# Nanobody variants against a Microbacterium Rieske domain-containing protein

This site on a Rieske domain-containing protein from Microbacterium posed a problem of mixed chemistry. Its strands and loops set hydrophobic side chains among charged residues and exposed backbone groups, so a binder had to cover nonpolar surface without depriving polar atoms of partners.

Target sequence: MTLVARPETDRPETAAPAAGSASGWVRVCALSDLEVERGRAALLGGATQVALFLLTDGTVRAVSNYDPYGGANVLSRGIVGTKSLGNTATPSGNTPPGYSDDDGAREDVPTIASPLHKQAWDLRTGMVVETQGKDARDIPVFPVAVSDGDVYIKWDGARS

Starting nanobody (VHH): EVQLVESGGGVVQPGGSLRLSCAASGFTISFNIMYWYRQAAGIERELIASINWLGRTNYVKSVKGRFTISRDNSENTMYLQMNSLRAEDTGLYYCAKPELFPFDPESGAYPSKFYWGQGTLVTVSS

Folding the sequences together gives this model.
Amino acid sequence: MTLVARPETDRPETAAPAAGSASGWVRVCALSDLEVERGRAALLGGATQVALFLLTDGTVRAVSNYDPYGGANVLSRGIVGTKSLGNTATPSGNTPPGYSDDDGAREDVPTIASPLHKQAWDLRTGMVVETQGKDARDIPVFPVAVSDGDVYIKWDGARS
Amino acid sequence: EVQLVESGGGVVQPGGSLRLSCAASGFTISFNIMYWYRQAAGIERELIASINWLGRTNYVKSVKGRFTISRDNSENTMYLQMNSLRAEDTGLYYCAKPELFPFDPESGAYPSKFYWGQGTLVTVSS
């Protein structure tokens, strides 16, 4: 089932936080609609498909649902995993305080592997981390926020 | 209306223990990341612990191993068990709820607005 998000809602503007209303935050689903390590597709503006992932640490990530190798919107049906980036990783450092339980020894990043051809991407950045021998093709990422059990994506489809 | 009421503060000797409570109303505590902060006189509030909607906890180094955050979802109440208290733990303790919790690294990844309680005073004195 694909979740459908709409920029205008029957909810008052105050249901979206003040920062979200000015910067294009769109409610896409309830947290309870997500299962840990199981992707869900959401449709933004009737045309843009995103894949949402609830991770074991409580983080919610959103990437394009489009697999650029397979040419289909399938990433929400892929396999969530982790990959060690070794000592070359440059973490964003933007993980909220008190949300990370890492000891800082290495970079373990959450990944999504396509169900079609097994390429995989870093869910934080959209950078490909496994190409299966092909050229690198990154995927778009979308900012995500949670408020009172609702999931929002920052999407600026009305801009321009 | 979002309300947070802390309780359980008091005077304790070094090495002692206290348990703080944060009773929440106007929202469901288990649907949110929740925080404990503290503020010593003349210092900015500092984050000390958090618990999220999956029950995953995090602590700053100065309290890790001594403090334990927990919650009781049926009572809509969060707790902070403080053991092995030290003089530097003296301060006003607040629970906090973010209005919105973003995960985007480029937005700073921190909540932009918090709802706070009134605080409960903890004094560790020899």

All structures and binding changes here were computed predictions, not laboratory observations. Each step ranked a variant against the baseline, the best design up to that point. Residues were numbered sequentially along each chain, not by an antibody convention.

1. With Asn52→Ser in the binder's CDR2, predicted binding deteriorated sharply. Asn52 had hydrogen-bonded to the backbone of target Asp57, and the variant could not be placed reliably. Serine may have been too short to reach that partner. The starting design remained the baseline.

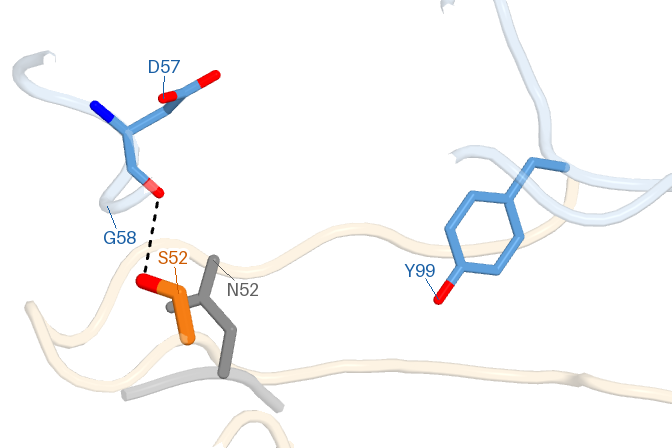
Asn52→Ser near target Asp57 and Gly58, with the old side chain gray, the new one orange and target residues blue. The close-ups each come from a single predicted structure, whose polar contacts are dashed; the discussion ignores those that don't recur across predictions.

2. The Phe101→Leu/Gly108→Lys variant seemed, in the prediction, to bind far less strongly than the baseline. In CDR3, Phe101 had shared a backbone hydrogen bond with target Val146, while Gly108 had no lasting contact. No dependable binding geometry emerged to show which edit was responsible, and both were dropped.

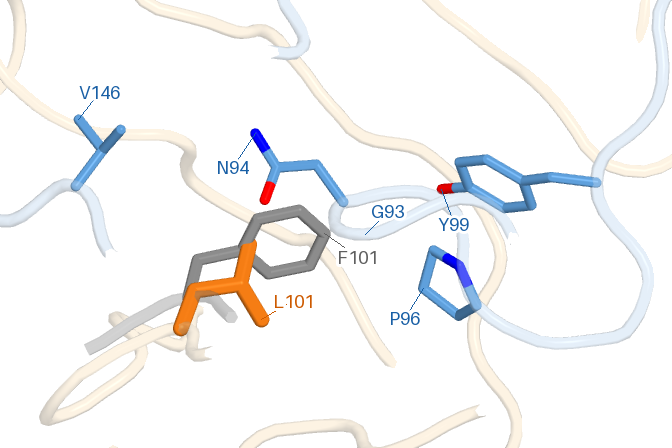
Phe101→Leu near target Pro96, Tyr99 and Val146.

3. Leu100→Ile/Phe101→Ile was expected to lower affinity greatly. Binder Leu100 had rested against target Trp25 and Ala145, next to the backbone bond made by Phe101, but the variant's placement was uncertain. Adjacent β-branched side chains may have crowded the loop. Neither edit was kept.

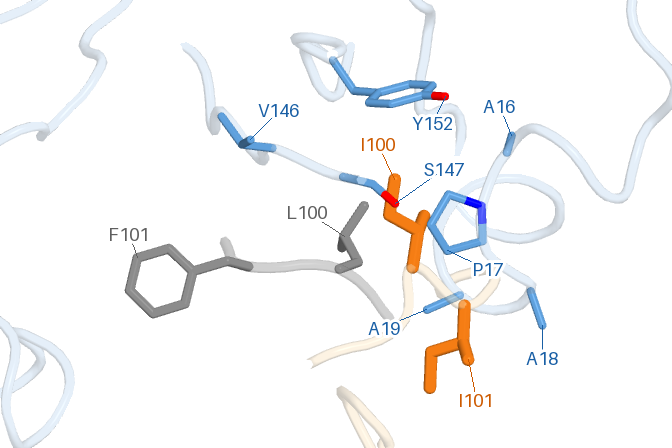
Leu100→Ile/Phe101→Ile, laid onto the earlier pose, near target Pro17, Val146 and Ser147.

4. Phe31→Ser/Leu100→Val rendered the binder more potent in the prediction, and this variant became the baseline. In CDR1, Ser31 kept the backbone bond to target Gly149 without the ring's packing. As the binder shifted, Val100 met target Pro12 instead of Trp25 and Ala145, and binder Pro105 settled against target Val141 and Pro143, although binder Phe103 lost some contacts. The new seating may explain the gain, which could not be assigned to either edit.

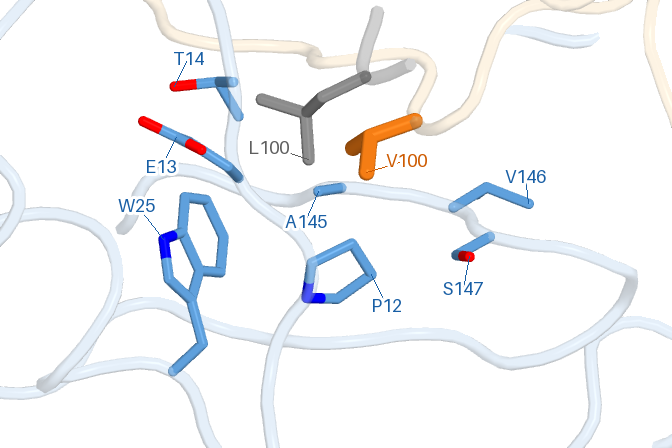
Leu100→Val near target Pro12, Trp25 and Ala145.

5. With Glu99→Trp, modelled binding deteriorated severely. Binder Glu99 had used its backbone to hydrogen-bond with target Ser147, and the variant yielded no trustworthy complex. Tryptophan offers the same backbone groups, so its bulk or the lost charge was a likelier cause. Glu99 stayed.

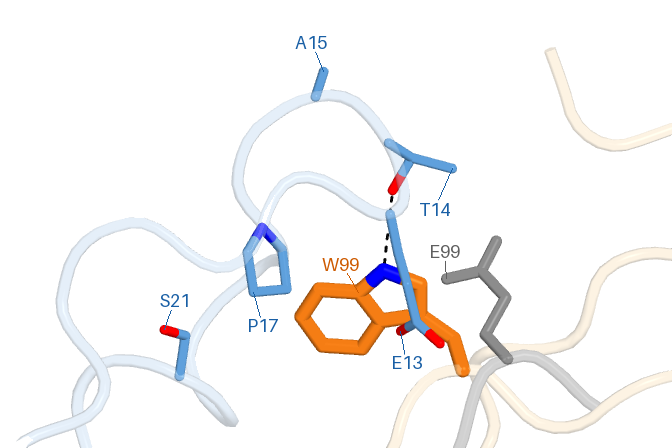
Glu99→Trp near target Glu13, Thr14 and Pro17.

6. The Phe101→Trp/Ser112→Leu variant appeared, as computed, to bind less strongly and was set aside. Binder Trp101 kept the backbone bond to target Val146, and position 112 had no steady contact in either form. The binder moved, however, parting its Leu54 from target Thr56 and its Phe103 from target Val60 and Val144. The cost may therefore have arisen away from the edits.

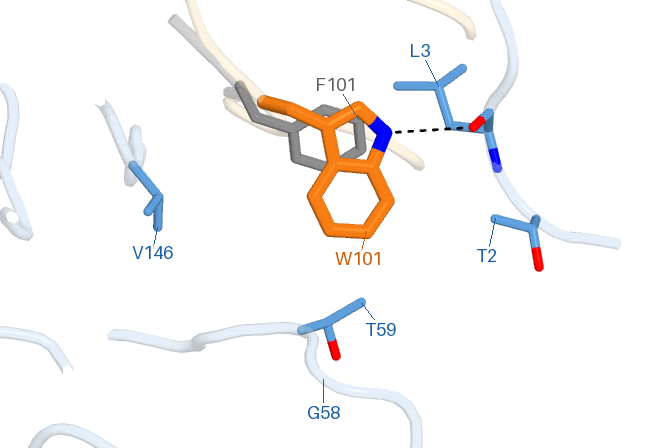
Phe101→Trp near target Gly58, Thr59 and Val146.

7. Glu99→Pro/Lys113→Phe was expected to lower affinity. Binder Pro99 lost the backbone bond to target Ser147, while position 113 still had no steady partner. In the shifted complex, CDR1 gained contacts with target Asp148, but binder Phe101 lost its bond to target Val146. Proline, rigid and lacking an amide hydrogen, may have disturbed this stretch of backbone. The baseline stood.

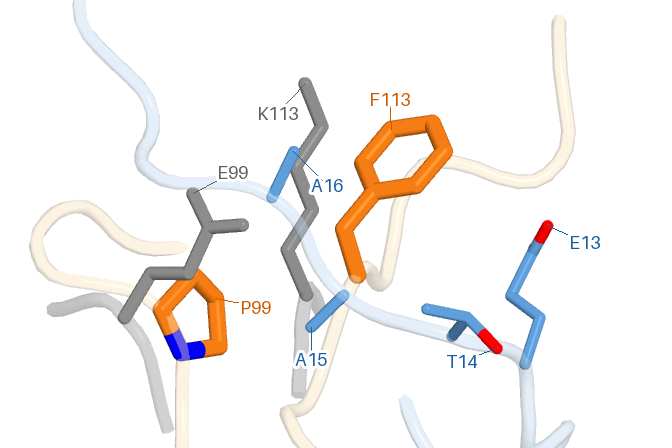
Glu99→Pro/Lys113→Phe near target Glu13 to Ala16, with the old binder laid onto the new pose.

8. Asn58→Gln/Phe101→Leu was predicted to leave the binder far less potent. Binder Asn58 had lain against target Tyr99, and binder Phe101 had paired with the backbone of target Val146. No credible arrangement was found for the variant, which was dropped. The result echoed step 2, but again a second edit shared the suspicion with Leu101.

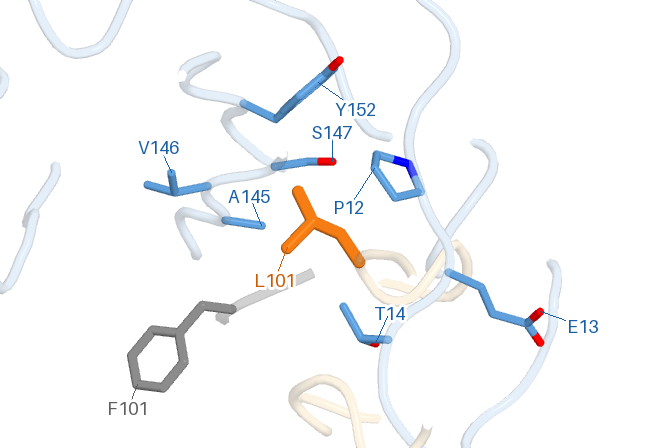
Phe101→Leu, laid onto the earlier pose, near target Ala145, Val146 and Ser147.

9. With Arg56→Leu/Asp104→Trp, predicted binding improved, and both edits entered the baseline. Binder Leu56 still leaned on target Asp57 but gave up arginine's hydrogen bond to the target Thr56 backbone. Binder Asp104 had only grazed the surface, whereas Trp104 covered target Trp25, Pro143 and Lys154 and bonded through its backbone to target Arg61. Burying more nonpolar surface plausibly helped, though neither edit was tested alone.

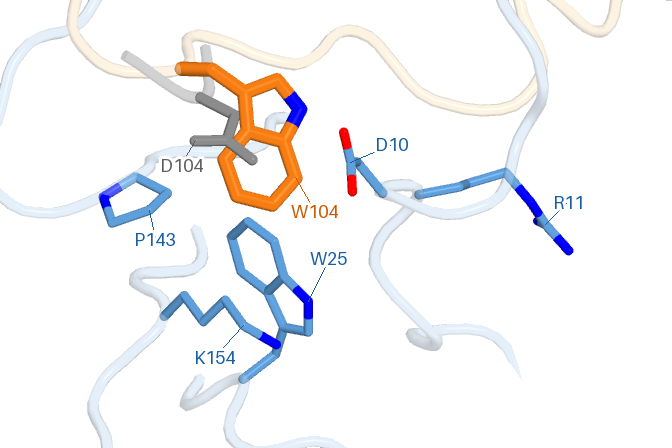
Asp104→Trp near target Trp25, Pro143 and Lys154.

10. The Phe103→Gly variant seemed, as modelled, to bind much less strongly. Glycine retained the backbone bond to target Val144 but lost the ring's packing against target Thr59, Val60, Asn94 and Val144. Binder Trp104 also slipped off target Trp25 and Pro143. The ring probably both covered this patch and steadied the loop, and it was retained.

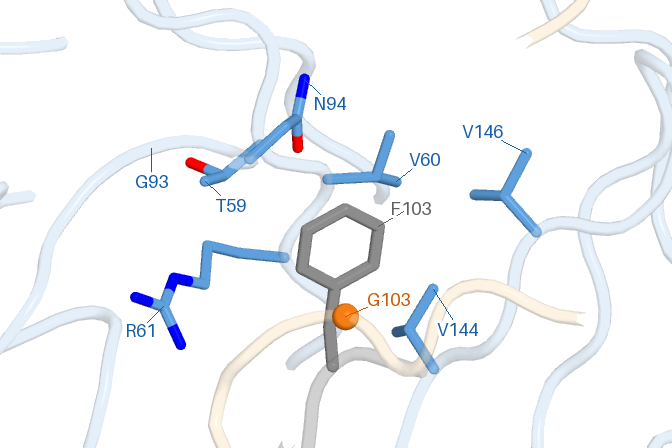
Phe103→Gly near target Thr59, Val60 and Val144.

11. Pro102→Tyr was expected to raise affinity and was carried forward. Proline had only brushed target Val144 and Ala145, while tyrosine lay against target Trp25 and Ala145 and hydrogen-bonded to target Thr14. An aromatic ring with a polar tip apparently suited this mixed surface. The binder also shifted, bringing its Val100 onto target Ala145 and giving up contacts with target Asn94 and Tyr99.

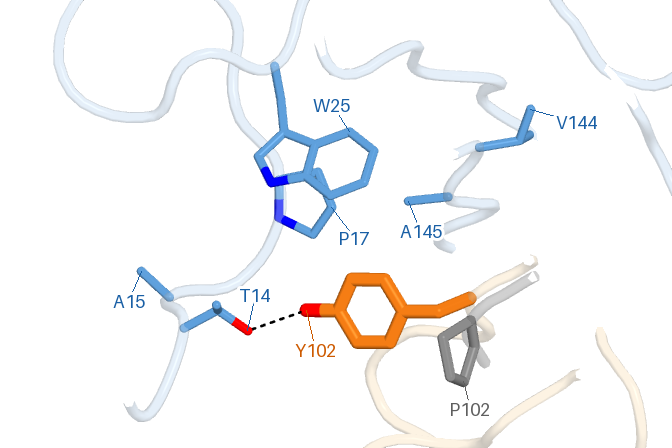
Pro102→Tyr near target Thr14, Trp25 and Ala145.

12. Leu56→Gln/Phe103→Gln made the binder less potent in the prediction and was not adopted. Both glutamines preserved the earlier packing partners. Binder Gln56 added a hydrogen bond to the target backbone at Thr56, and Gln103 did likewise at target Val60 and Val144. These bonds may not have repaid the cost of stripping water from the amides.

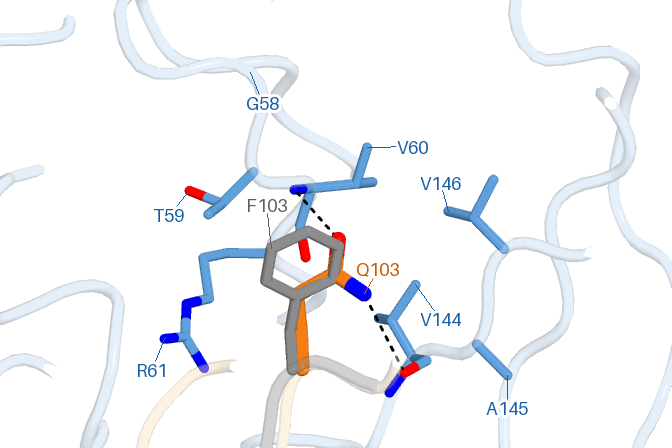
Phe103→Gln near target Thr59, Val60 and Val144.

13. With Pro105→Asn, computed binding deteriorated. Binder Pro105 had nestled against target Val141, Phe142 and Pro143. Asparagine lost that packing and bonded through its backbone to target Arg61, while binder Trp104 lost its own bond to that residue. Proline's rigid, nonpolar ring seemed the better match and stayed.

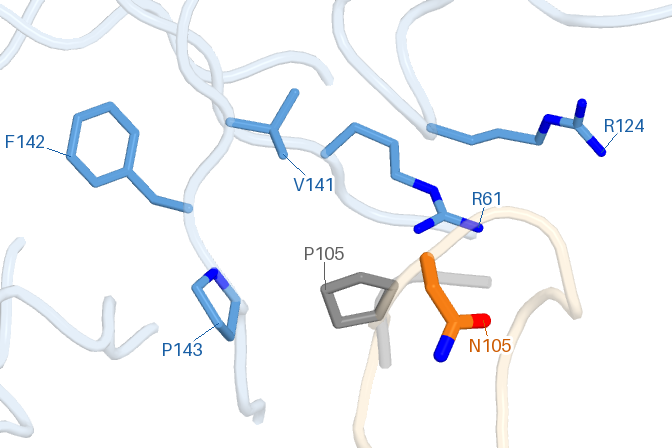
Pro105→Asn near target Arg61, Val141, Phe142 and Pro143.

14. The Tyr110→Phe variant appeared, in the prediction, to bind about as strongly as the baseline. Either ring rested against target Arg11, suggesting that the hydroxyl contributed little. The binder kept Tyr110.

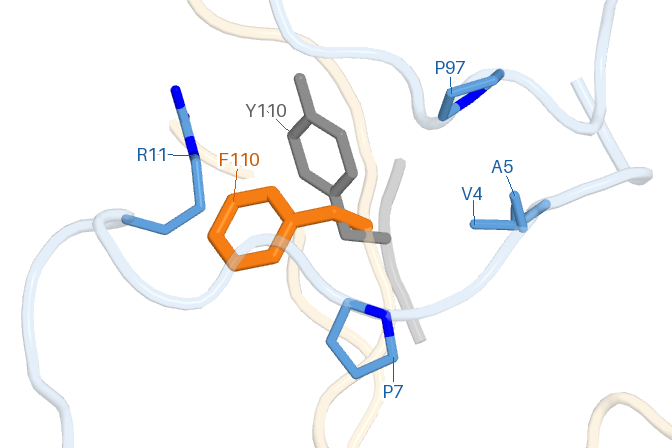
Tyr110→Phe near target Pro7 and Arg11.

15. Phe101→Leu/Trp104→Asp was expected to leave affinity roughly intact, and the baseline did not change. The backbone bonds to target Val146 and Arg61 survived. Binder position 104 lost its packing against target Trp25 and Pro143, while a shift brought binder Phe103 onto target Val146. Leu101 was thus tolerable in this setting, and Trp104 was not indispensable, which cautioned against crediting it alone for step 9.

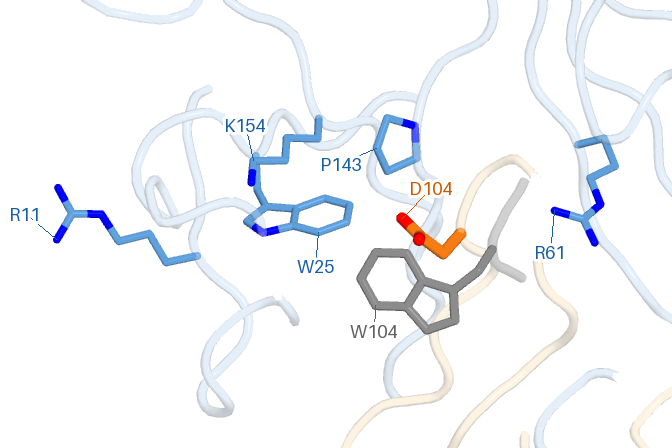
Trp104→Asp near target Trp25, Arg61 and Pro143.

16. Trp53→Ser/Phe101→Trp was predicted to render the binder much less potent. Binder Trp53 had packed against target Leu31, Gly58 and Val146 and hydrogen-bonded to the Gly58 backbone, whereas serine scarcely reached Leu31. Binder Trp101 gained contacts with target Pro96 and Tyr99 as the complex rearranged. Losing the indole at 53 was a likely cause, though Trp101 had also featured in step 6's decline. Both edits were dropped.

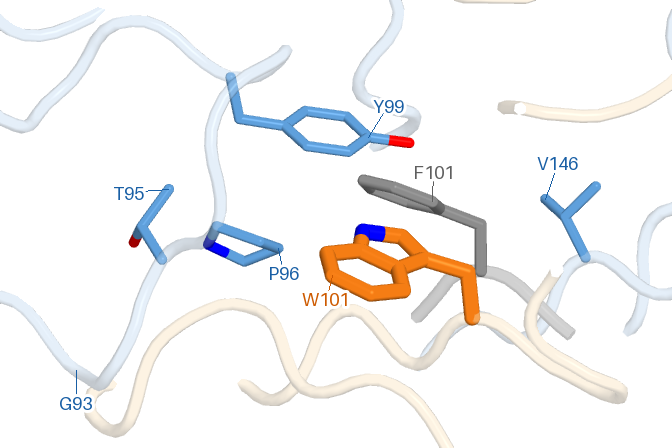
Phe101→Trp near target Pro96, Tyr99 and Val146.

17. With Leu54→Val/Pro111→Ala, predicted binding persisted about unchanged. Binder Val54 stayed against target Gly58 but exchanged target Val36 and Thr56 for the target's own Leu54. Binder Pro111 had skimmed target Glu8, while Ala111 bonded through its backbone to target Arg11. Gains and losses in the shifted complex may have cancelled, and neither edit was kept.

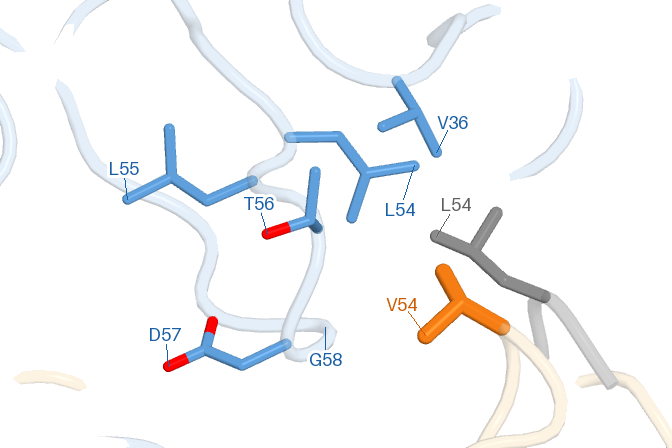
Binder Leu54→Val near target Val36, Leu54, Thr56 and Gly58.

The best design overall was the baseline from step 11, carrying Phe31→Ser/Arg56→Leu/Leu100→Val/Pro102→Tyr/Asp104→Trp. Its predicted binding ranked far above that of the start, and its interface was modelled with confidence.

Final sequence: EVQLVESGGGVVQPGGSLRLSCAASGFTISSNIMYWYRQAAGIERELIASINWLGLTNYVKSVKGRFTISRDNSENTMYLQMNSLRAEDTGLYYCAKPEVFYFWPESGAYPSKFYWGQGTLVTVSS

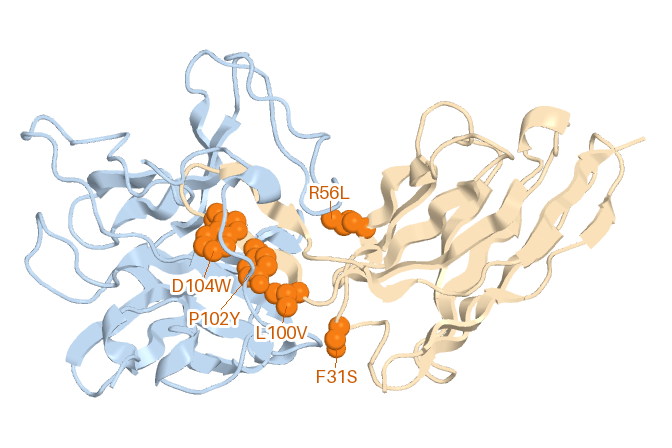
The final complex, with the target pale blue, the binder pale orange and side chains that differ from the start as orange spheres.

Taken together, the predictions favored a CDR3 whose backbone hydrogen-bonded at positions 99, 101 and 103 to the target strand from Val144 to Ser147, with rings covering the surface alongside. Single edits gave the clearest support to binder Tyr102 at target Thr14 and Trp25, binder Phe103 at target Thr59, Val60 and Val144, and binder Pro105 at target Val141 to Pro143. In CDR2, they favored the amide of Asn52 against the target Asp57 backbone and, less directly, the large ring of Trp53 beside it. Binder Ser31, Leu56, Val100 and Trp104 entered only through paired edits, while positions 54, 110 and 111 tolerated the modest changes tried.

The predictions argued against shortening binder Asn52, placing tryptophan at 99, removing the ring at 103, or trading nonpolar side chains for amides, even where hydrogen bonds were gained. No variant that replaced Glu99 or Phe101 ranked above its baseline, so keeping both was the safer choice.